Antibody Fv variants against a Leuconostoc N-acetyltransferase

The binder covered a surface of the Leuconostoc N-acetyltransferase built from strands, their adjoining loops and a helix, where exposed hydrophobic side chains lay among basic ones. The structures and the effect of every sequence change came from computational prediction, not measurement.

Target sequence: MDFQHEPGRYFLEADGKRLAEITYTTINDGQTYAINSTIVDPALRGQGVAAALLDAVVDEARANGMTVHPICSYARKAFFNQPDKYQEIQYKP

Starting Fv: VH: QVQLVQSGAEVKKPGASVKVSCKAFGYTFTFHFMHWVRQAPGQGLEWVGWILPEYGETNYAQKFQGRVTMTRDTSISTAYMELSRLRSDDTAVYYCARPKEFDFAFDIWGQGTMVTVSS VL: DIQMTQSPSSVSASVGDRVTIACRASESISFFLNWYQQRPGKAPQLLIYAANHLHSGVPSRFSGSGSGTDFTLTINSLQPEDFATYYCQQYDNQLYTFGGGTKLEIK

Backbone model:
């Protein structure tokens, strides 16, 4: 999926309506992205949109040598359920 | 089934503190934020704050900063809200509520705890 | 600080009527708006999430619309059990703000 990107968020927009979004902030002296919210329009659920949004943030963090701190419920469940995929990048305070 | 069960009604004098509990059943307590919302008699709903049980992180509405403390005990799936230096206008029903994963809509509410502050 | 304004503050209507309740945000909140129903003496119950999606078990006579700053809850063919207070709630910017409520009285 091709998401639009601004500092601190990836999102999907169609016909002037924001359909999906993940937001994140920088913590730990610039070394960590904290994932604060993940929103997916109910019509798009079950299509891997949330997973793709999370992967976009994680891939950006990895490319920048950063870690990721999951705050929002989706990200925390994803990190818990897929440790092989996310454990190496998870921020450990 | 999924439910939130709160502690019983409290009667307090001005200046005292109250601690309300909210026990979660039927879901993984640490995967969801827990919110607190209050309602004074005959008034609307007022958001107090949230706690993230996994980390213990909290966020309080500005009105309650310095008077509210939210905690949890993950071993018994229970969240707590303590309000100090009580005033008569703190008289309200206090609810705990769980948000949905994506919409942050409160789909599960506790039954409410009436806190009465009177001299 | 996002302010949520509901109008009207109260409304009386007859069974079978169509009732519209408005909620306005002080700045754009996209579709990040939920609606709750609270019957007297009960905890609030979720009606509508993401502006226009019915929560499980909510009758189809309820509908939500709007985006940005202006949102509407509509009840078609009002029923006696719809006597309640209705609240909107925004969740953009991680601040959770309720509207002041609209009390619906059924004549």
């Amino acid at each position: 999926m091709d998401f639009q990107h601004e500092p601190g968020r990836y999102f999907l927009e169609a016909d002037g309506k924001r359909l999906a979004e993940i937001t994140y902030t920088t913590i730990n002296d610039g070394q960590t992205y904290a994932i604060n919210s993940t929103i997916v329009d109910p019509a798009l659920r079950g299509q891997g949109v949330a997973a793709a949004l999370l992967d976009a943030v994680v891939d950006e963090a990895r490319a920048n040598g950063m870690t990721v701190h999951p705050i929002c419920s989706y990200a925390r469940k994803a990190f818990f359920n897929q440790p092989d995929k996310y454990q190496e990048i998870q921020y450990k305070p | 089934q999924v439910q939130l069960v709160q502690s019983g009604a409290e009667v307090k004098k001005p200046g005292a503190s109250v601690k309300v509990s909210c026990k979660a059943f039927g879901y993984t307590f640490t995967f969801h934020f827990m919110h607190w919302v209050r309602q004074a008699p005959g008034q609307g709903l007022e958001w107090v704050g949230w706690i993230l049980p996994e980390y213990g992180e909290t966020n309080y509405a500005q009105k309650f900063q310095g008077r509210v403390t939210m905690t949890r005990d993950t071993s018994i799936s229970t969240a707590y809200m303590e309000l100090s230096r009580l005033r008569s206008d703190d008289t309200a029903v206090y609810y705990c509520a769980r948000p949905k994963e994506f919409d942050f809509a409160f789909d599960i509410w506790g039954q409410g705890t009436m806190v009465t502050v009177s001299s | 600080d996002i302010q949520m304004t509901q109008s009207p503050s109260s409304v009386s209507a007859s069974v079978g009527d169509r009732v519209t309740i408005a909620c306005r945000a002080s700045e754009s909140i996209s579709f990040f708006l939920n609606w709750y129903q609270q019957r007297p003496g009960k905890a609030p119950q979720l009606l509508i999430y993401a502006a226009n999606h019915l929560h499980s078990g909510v009758p189809s006579r309820f509908s939500g619309s709007g985006s940005g700053t202006d949102f509407t809850l509509t009840i078609n063919s009002l029923q006696p059990e719809d006597f309640a207070t209705y609240y909107c709630q925004q969740y953009d910017n991680q601040l959770y703000t309720f509207g002041g409520g609209t009390k619906l009285e059924i004549k």

Numbering is sequential along each chain. Binder residues are marked HC (heavy chain) or LC (light chain), and unmarked residues belong to the target. Each mutant was made from, and compared with, the parent sequence, meaning the best design up to that point.

1. With HC E54Y + LC S30D, predicted binding came out far weaker than for the parent sequence. HC Glu54 in CDR-H2 had formed a salt bridge with Arg76, while LC Ser30 in CDR-L1 only grazed Arg18. The mutant could not be placed reliably. A bulky neutral ring may have fitted poorly beside Arg76, although neither substitution was tested alone.

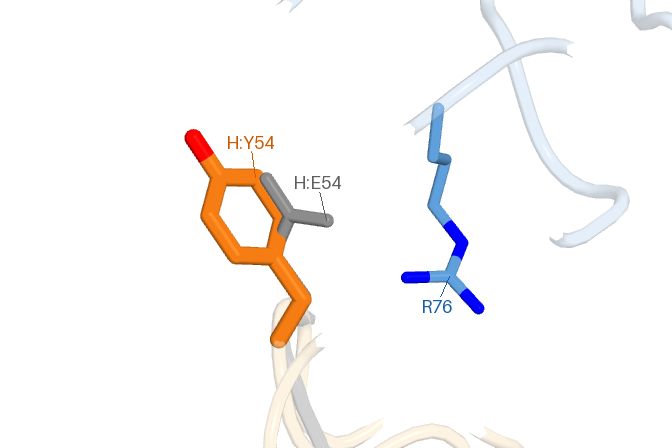
HC E54Y overlaid on the parent pose near Arg76, with the old side chain gray, the new one orange and target residues blue. Only one of the repeated predictions is pictured each time, with dashes for its possible hydrogen bonds; the text follows the consensus of the predictions, so the two can differ.

2. Given HC P99L + HC F104Y, both in CDR-H3, the Fv was predicted to bind more readily, and this became the parent sequence. HC Tyr104 kept the phenylalanine's packing against Ile39 and added hydrogen bonds to Ser37 and the Thr38 backbone, suggesting that a hydroxyl suited this strand. HC position 99 made no consistent contact before or after, but could have influenced the loop's shape. HC Lys100 also came near the like-charged Arg45.

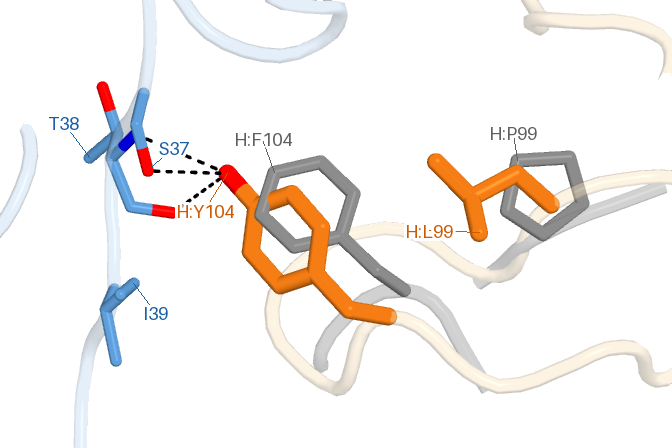
HC F104Y + HC P99L, shown with Ser37, Thr38 and Ile39.

3. Once HC F31L + HC E101I + LC F32W were in the sequence, computed affinity was much lower. HC Phe31 in CDR-H1 had rested against Lys77 and Phe80, HC Glu101 in CDR-H3 had paired with Lys77, and LC Phe32 in CDR-L1 had covered Arg18 and Ile39. Isoleucine cannot form that salt bridge, but no dependable pose emerged to show which change mattered.

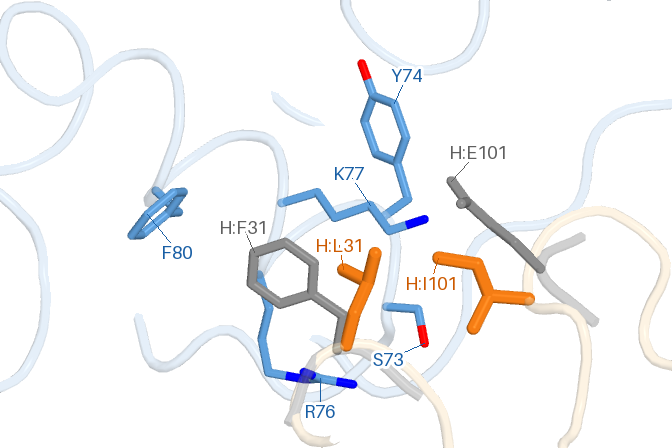
HC F31L + HC E101I overlaid on the parent pose, near Ser73, Lys77 and Phe80.

4. Carrying HC Y55R + HC F102Y + HC Y104F, the binder formed a far weaker modelled interaction, and its position became uncertain. HC Tyr55 in CDR-H2 had lain against His69, Ile71 and Arg76 and hydrogen-bonded to the Pro70 backbone; arginine there might be repelled by Arg76. HC Phe102 had nestled among Thr38, Ile39, Val40, Arg45, Ala50 and Tyr74, perhaps leaving little room for a hydroxyl. The reversion also stripped HC Tyr104 of its hydrogen-bonding group.

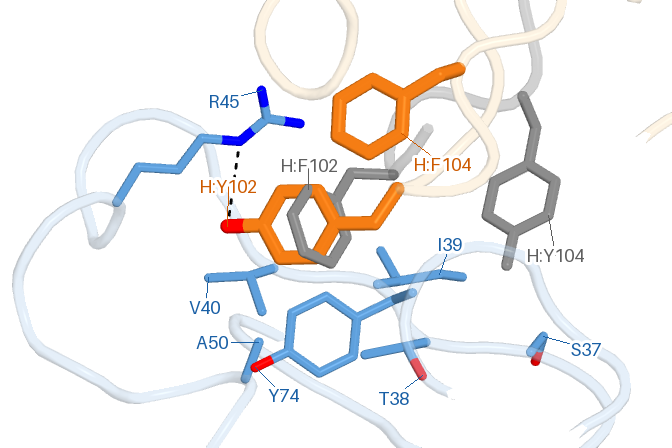
HC F102Y + HC Y104F, shown with Thr38, Ile39, Arg45 and Tyr74.

5. Modelling suggested that, upon HC E54Q + LC H53Y, the binder retained about the same affinity, so the parent sequence stayed. HC Gln54 replaced the Arg76 salt bridge with a hydrogen bond and packing. In CDR-L2, LC Tyr53 kept the histidine's contact with Pro42 and added a hydrogen bond to Asp41. Either both changes were nearly neutral or they offset each other.

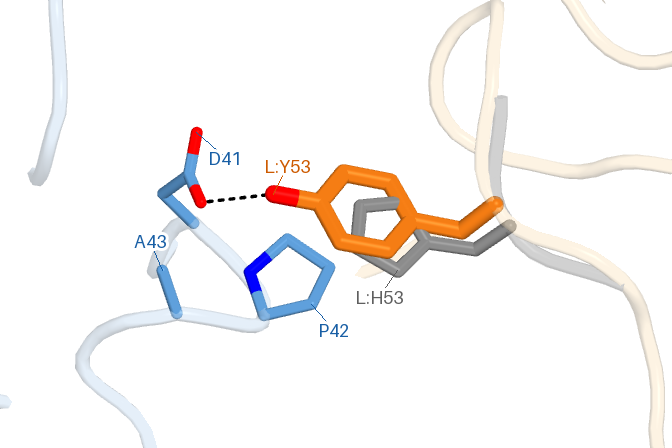
LC H53Y beside Asp41, Pro42 and Ala43.

6. With HC T28A + HC E57M + LC H53Y, predicted binding improved, and all three were carried forward. HC Met57 in CDR-H2 leaned on Ile71, which the glutamate had scarcely reached, and LC Tyr53 stayed against Pro42. HC position 28 in CDR-H1 had no lasting contact in either form. Elsewhere, HC Glu101 gained a hydrogen bond to Ser73, while HC Leu52 left Ile71. No single substitution could be credited.

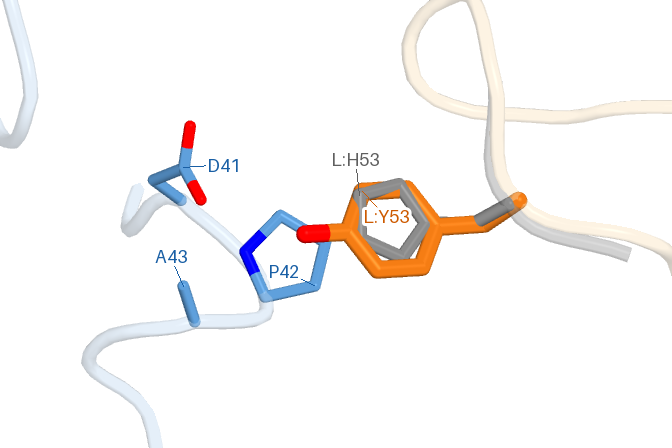
LC H53Y in this mutant, with Asp41, Pro42 and Ala43.

7. For HC F31V + HC F33P + HC Y55F, computed binding came out far weaker, without a trustworthy pose. Valine offered less reach than HC Phe31, which had touched Ser73 and Lys77, and HC Phe55 lacked the hydroxyl that presumably bonded to the Pro70 backbone. HC Phe33 had only brushed the target, but proline there may have distorted CDR-H1.

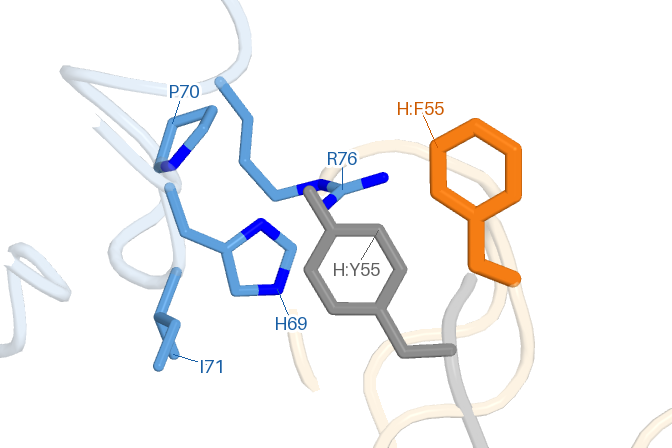
HC Y55F among His69, Pro70, Ile71 and Arg76.

8. Bearing HC F31S + HC E101Q + LC Y53H, the Fv was expected to bind much less readily. It found no clear placement. Serine removed the ring that had met Ser73 and Lys77, and glutamine neutralized HC Glu101, a partner of Ser73. Since LC His53 had sat against Pro42 in earlier parents, the heavy-chain substitutions seemed the likelier cause.

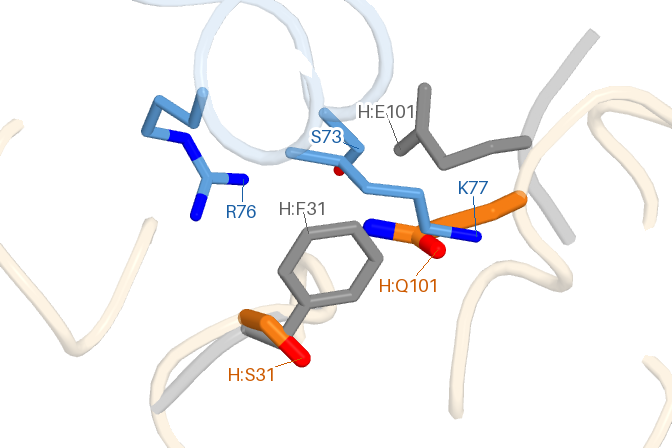
HC F31S + HC E101Q overlaid on the parent pose, with Ser73, Arg76 and Lys77.

9. Once HC M57E was in the sequence, predicted affinity was higher, and the reversion was kept. The restored glutamate hydrogen-bonded to His69 in place of methionine's packing against Ile71, so a polar partner apparently suited this spot better. This lone change also implied that the gain in mutant 6 had come from HC T28A, LC H53Y or both.

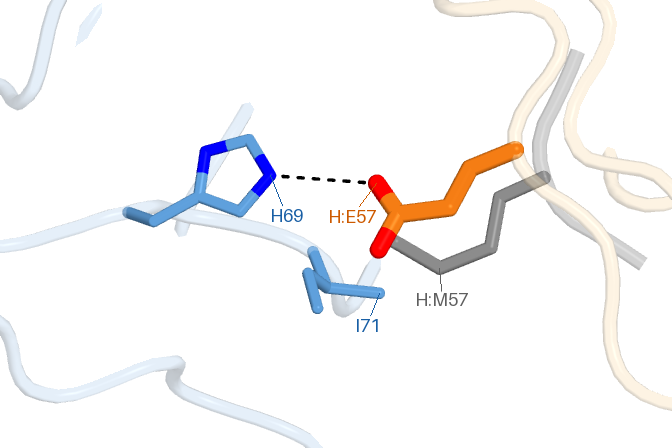
HC M57E beside His69 and Ile71.

10. Carrying HC F31W + HC Y104K, the binder formed a weaker modelled interaction than the parent sequence. HC Trp31 still lay against Arg76 and Lys77 and now reached Phe80. HC Lys104 touched Ile39 and hydrogen-bonded to Ser37, but lost the tyrosine's bond to the Thr38 backbone. A flexible cation may have been a poor substitute for that ring, though the larger tryptophan could also have contributed.

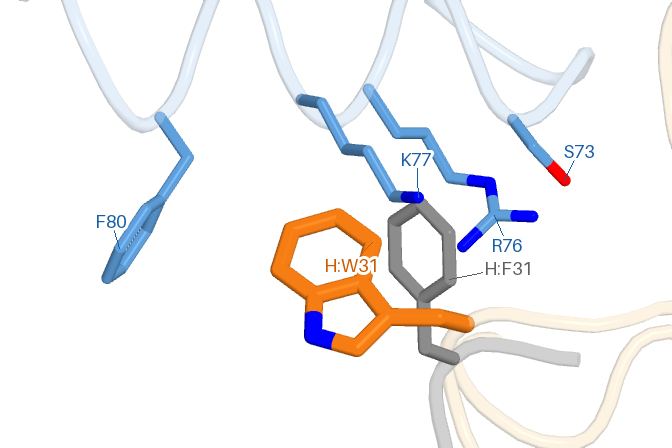
HC F31W with Ser73, Arg76, Lys77 and Phe80.

11. Modelling suggested that, upon HC L52V + HC E54R + LC Y91I, the binder lost a great deal of affinity. HC Val52 in CDR-H2 preserved leucine's contact with Arg76, but HC Arg54 put a positive charge against it where the salt bridge had been. In CDR-L3, LC Ile91 lost the tyrosine's packing with Ser37 and Ile39. HC Tyr55 also lost its bond to Pro70. Repulsion and poorer packing were both plausible causes.

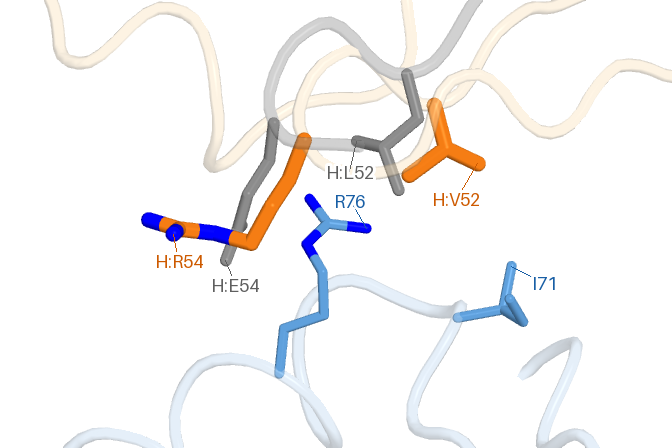
HC L52V + HC E54R, shown with Ile71 and Arg76.

12. With HC E54R + HC Y55S + LC F31E, predicted binding suffered severely, and no reliable complex resulted. The Arg76 salt bridge was again forfeited, and serine was probably too short to replace HC Tyr55 against His69, Pro70 and Arg76. LC Phe31 in CDR-L1 had covered Leu19, Ile39 and Asp41, a hydrophobic and acidic patch unlikely to welcome glutamate.

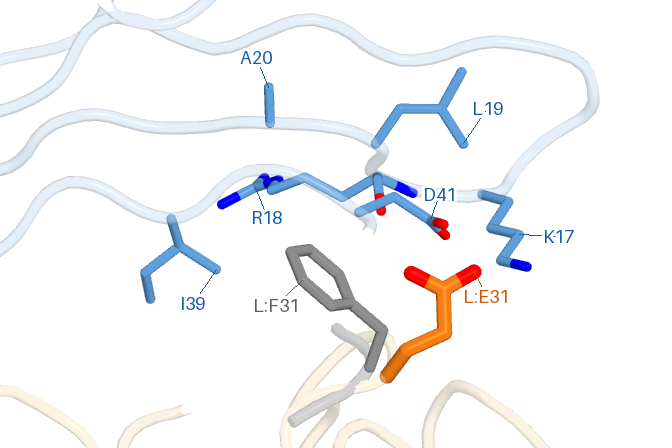
LC F31E overlaid on the parent pose, near Arg18, Leu19, Ile39 and Asp41.

13. For HC F31Q + LC Y91L + LC Q94A, computed binding came out far weaker. Two rings were gone, one from Ser73, Arg76 and Lys77 and the other from Ser37 and Ile39, along with the CDR-L3 glutamine that had hydrogen-bonded to Asn36. Losses on both chains may have added up, but the pose was too uncertain to tell.

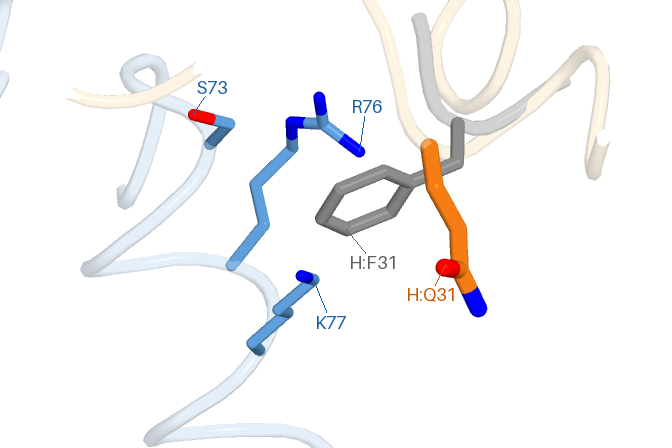
HC F31Q with Ser73, Arg76 and Lys77.

14. Given HC D103L + HC Y104A, the Fv was predicted to bind far less readily. In CDR-H3, HC Leu103 traded the aspartate's salt bridge with Arg45 for contact with Pro42, while HC Ala104 lost the Thr38 hydrogen bond and hardly reached Ile39. The binder shifted on the target, suggesting that the original pair had helped anchor it.

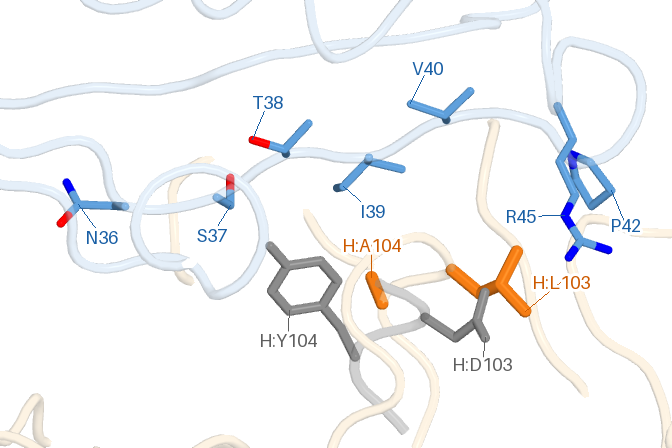
HC Y104A + HC D103L, shown with Thr38, Ile39, Pro42 and Arg45.

15. Once HC F33L + HC L52I + HC F102I were in place, modelled affinity was much lower. HC Leu33 only skimmed Ile71, where phenylalanine had packed, although HC Ile52 picked up that contact. HC Ile102 lay against Arg45 but lost the backbone hydrogen bond to it, as well as the packing with Ser73 and Tyr74. The aliphatic side chains probably filled the rings' spaces poorly.

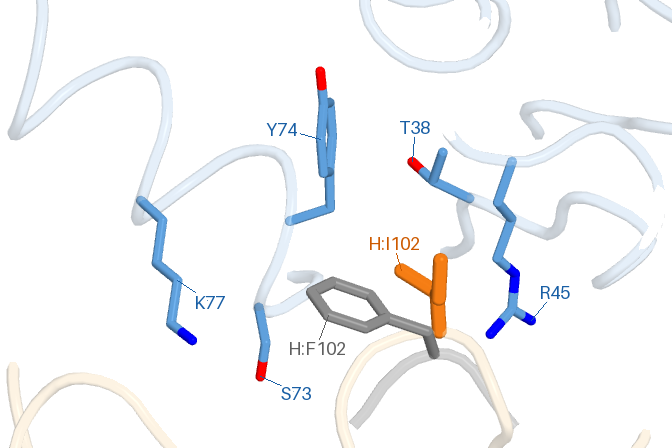
HC F102I among Thr38, Arg45, Ser73, Tyr74 and Lys77.

16. Carrying LC F32L + LC Y53K + LC Q94N, the binder formed a stronger predicted interaction, and all three were kept. LC Leu32 and LC Lys53 preserved contacts with Ile39 and Pro42 respectively, while LC Asn94 let go of Asn36, none of which explained the gain. It may have been indirect, since LC Asp92 acquired a salt bridge with Arg18 and LC Ser30 a hydrogen bond to that residue's backbone.

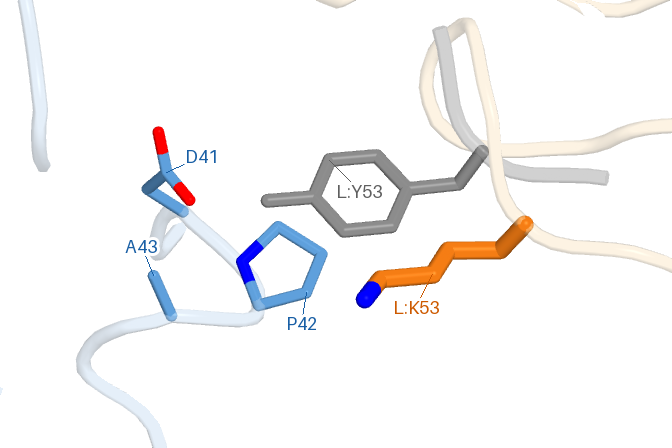
LC Y53K beside Asp41, Pro42 and Ala43.

Mutant 16 was the best overall and was predicted to bind far better than the start, from which it differed by HC T28A + HC P99L + HC F104Y + LC F32L + LC H53K + LC Q94N.

Final Fv: VH: QVQLVQSGAEVKKPGASVKVSCKAFGYAFTFHFMHWVRQAPGQGLEWVGWILPEYGETNYAQKFQGRVTMTRDTSISTAYMELSRLRSDDTAVYYCARLKEFDYAFDIWGQGTMVTVSS VL: DIQMTQSPSSVSASVGDRVTIACRASESISFLLNWYQQRPGKAPQLLIYAANKLHSGVPSRFSGSGSGTDFTLTINSLQPEDFATYYCQQYDNNLYTFGGGTKLEIK

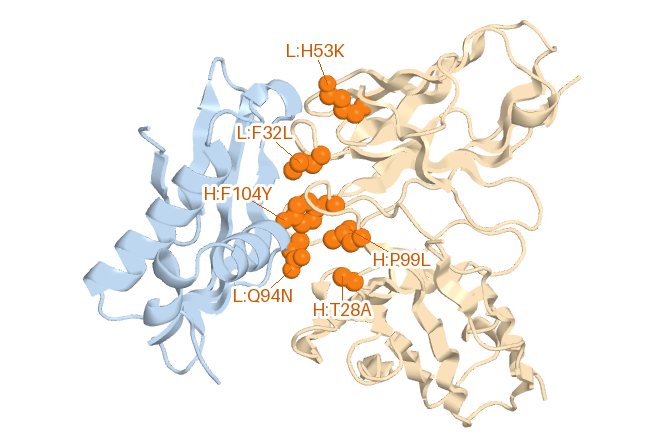
The whole final complex, with the target pale blue, the binder pale orange and side chains that differ from the start as orange spheres.

The predictions favored an aromatic heavy-chain surface: HC Phe31 and HC Phe102 against the helix from Ser73 to Lys77, HC Phe33 on Ile71, and HC Tyr55 and HC Tyr104 combining packing with hydrogen bonds to the Pro70 and Thr38 backbones. Around these rings they favored acids, pairing HC Glu54 with Arg76, HC Glu101 with Lys77, HC Asp103 with Arg45 and HC Glu57 with His69, although glutamine appeared tolerable at HC position 54.

On the light chain, the favored design had LC Phe31 and LC Leu32 over Ile39 and LC Asp92 facing Arg18, while Pro42 accepted histidine, tyrosine or lysine at LC position 53. The predictions argued against positive charge facing Arg76, acid at LC position 31, and replacing those heavy-chain rings or LC Tyr91. Only the preference for glutamate over methionine at HC position 57 was isolated; the rest was inferred from substitutions made in groups.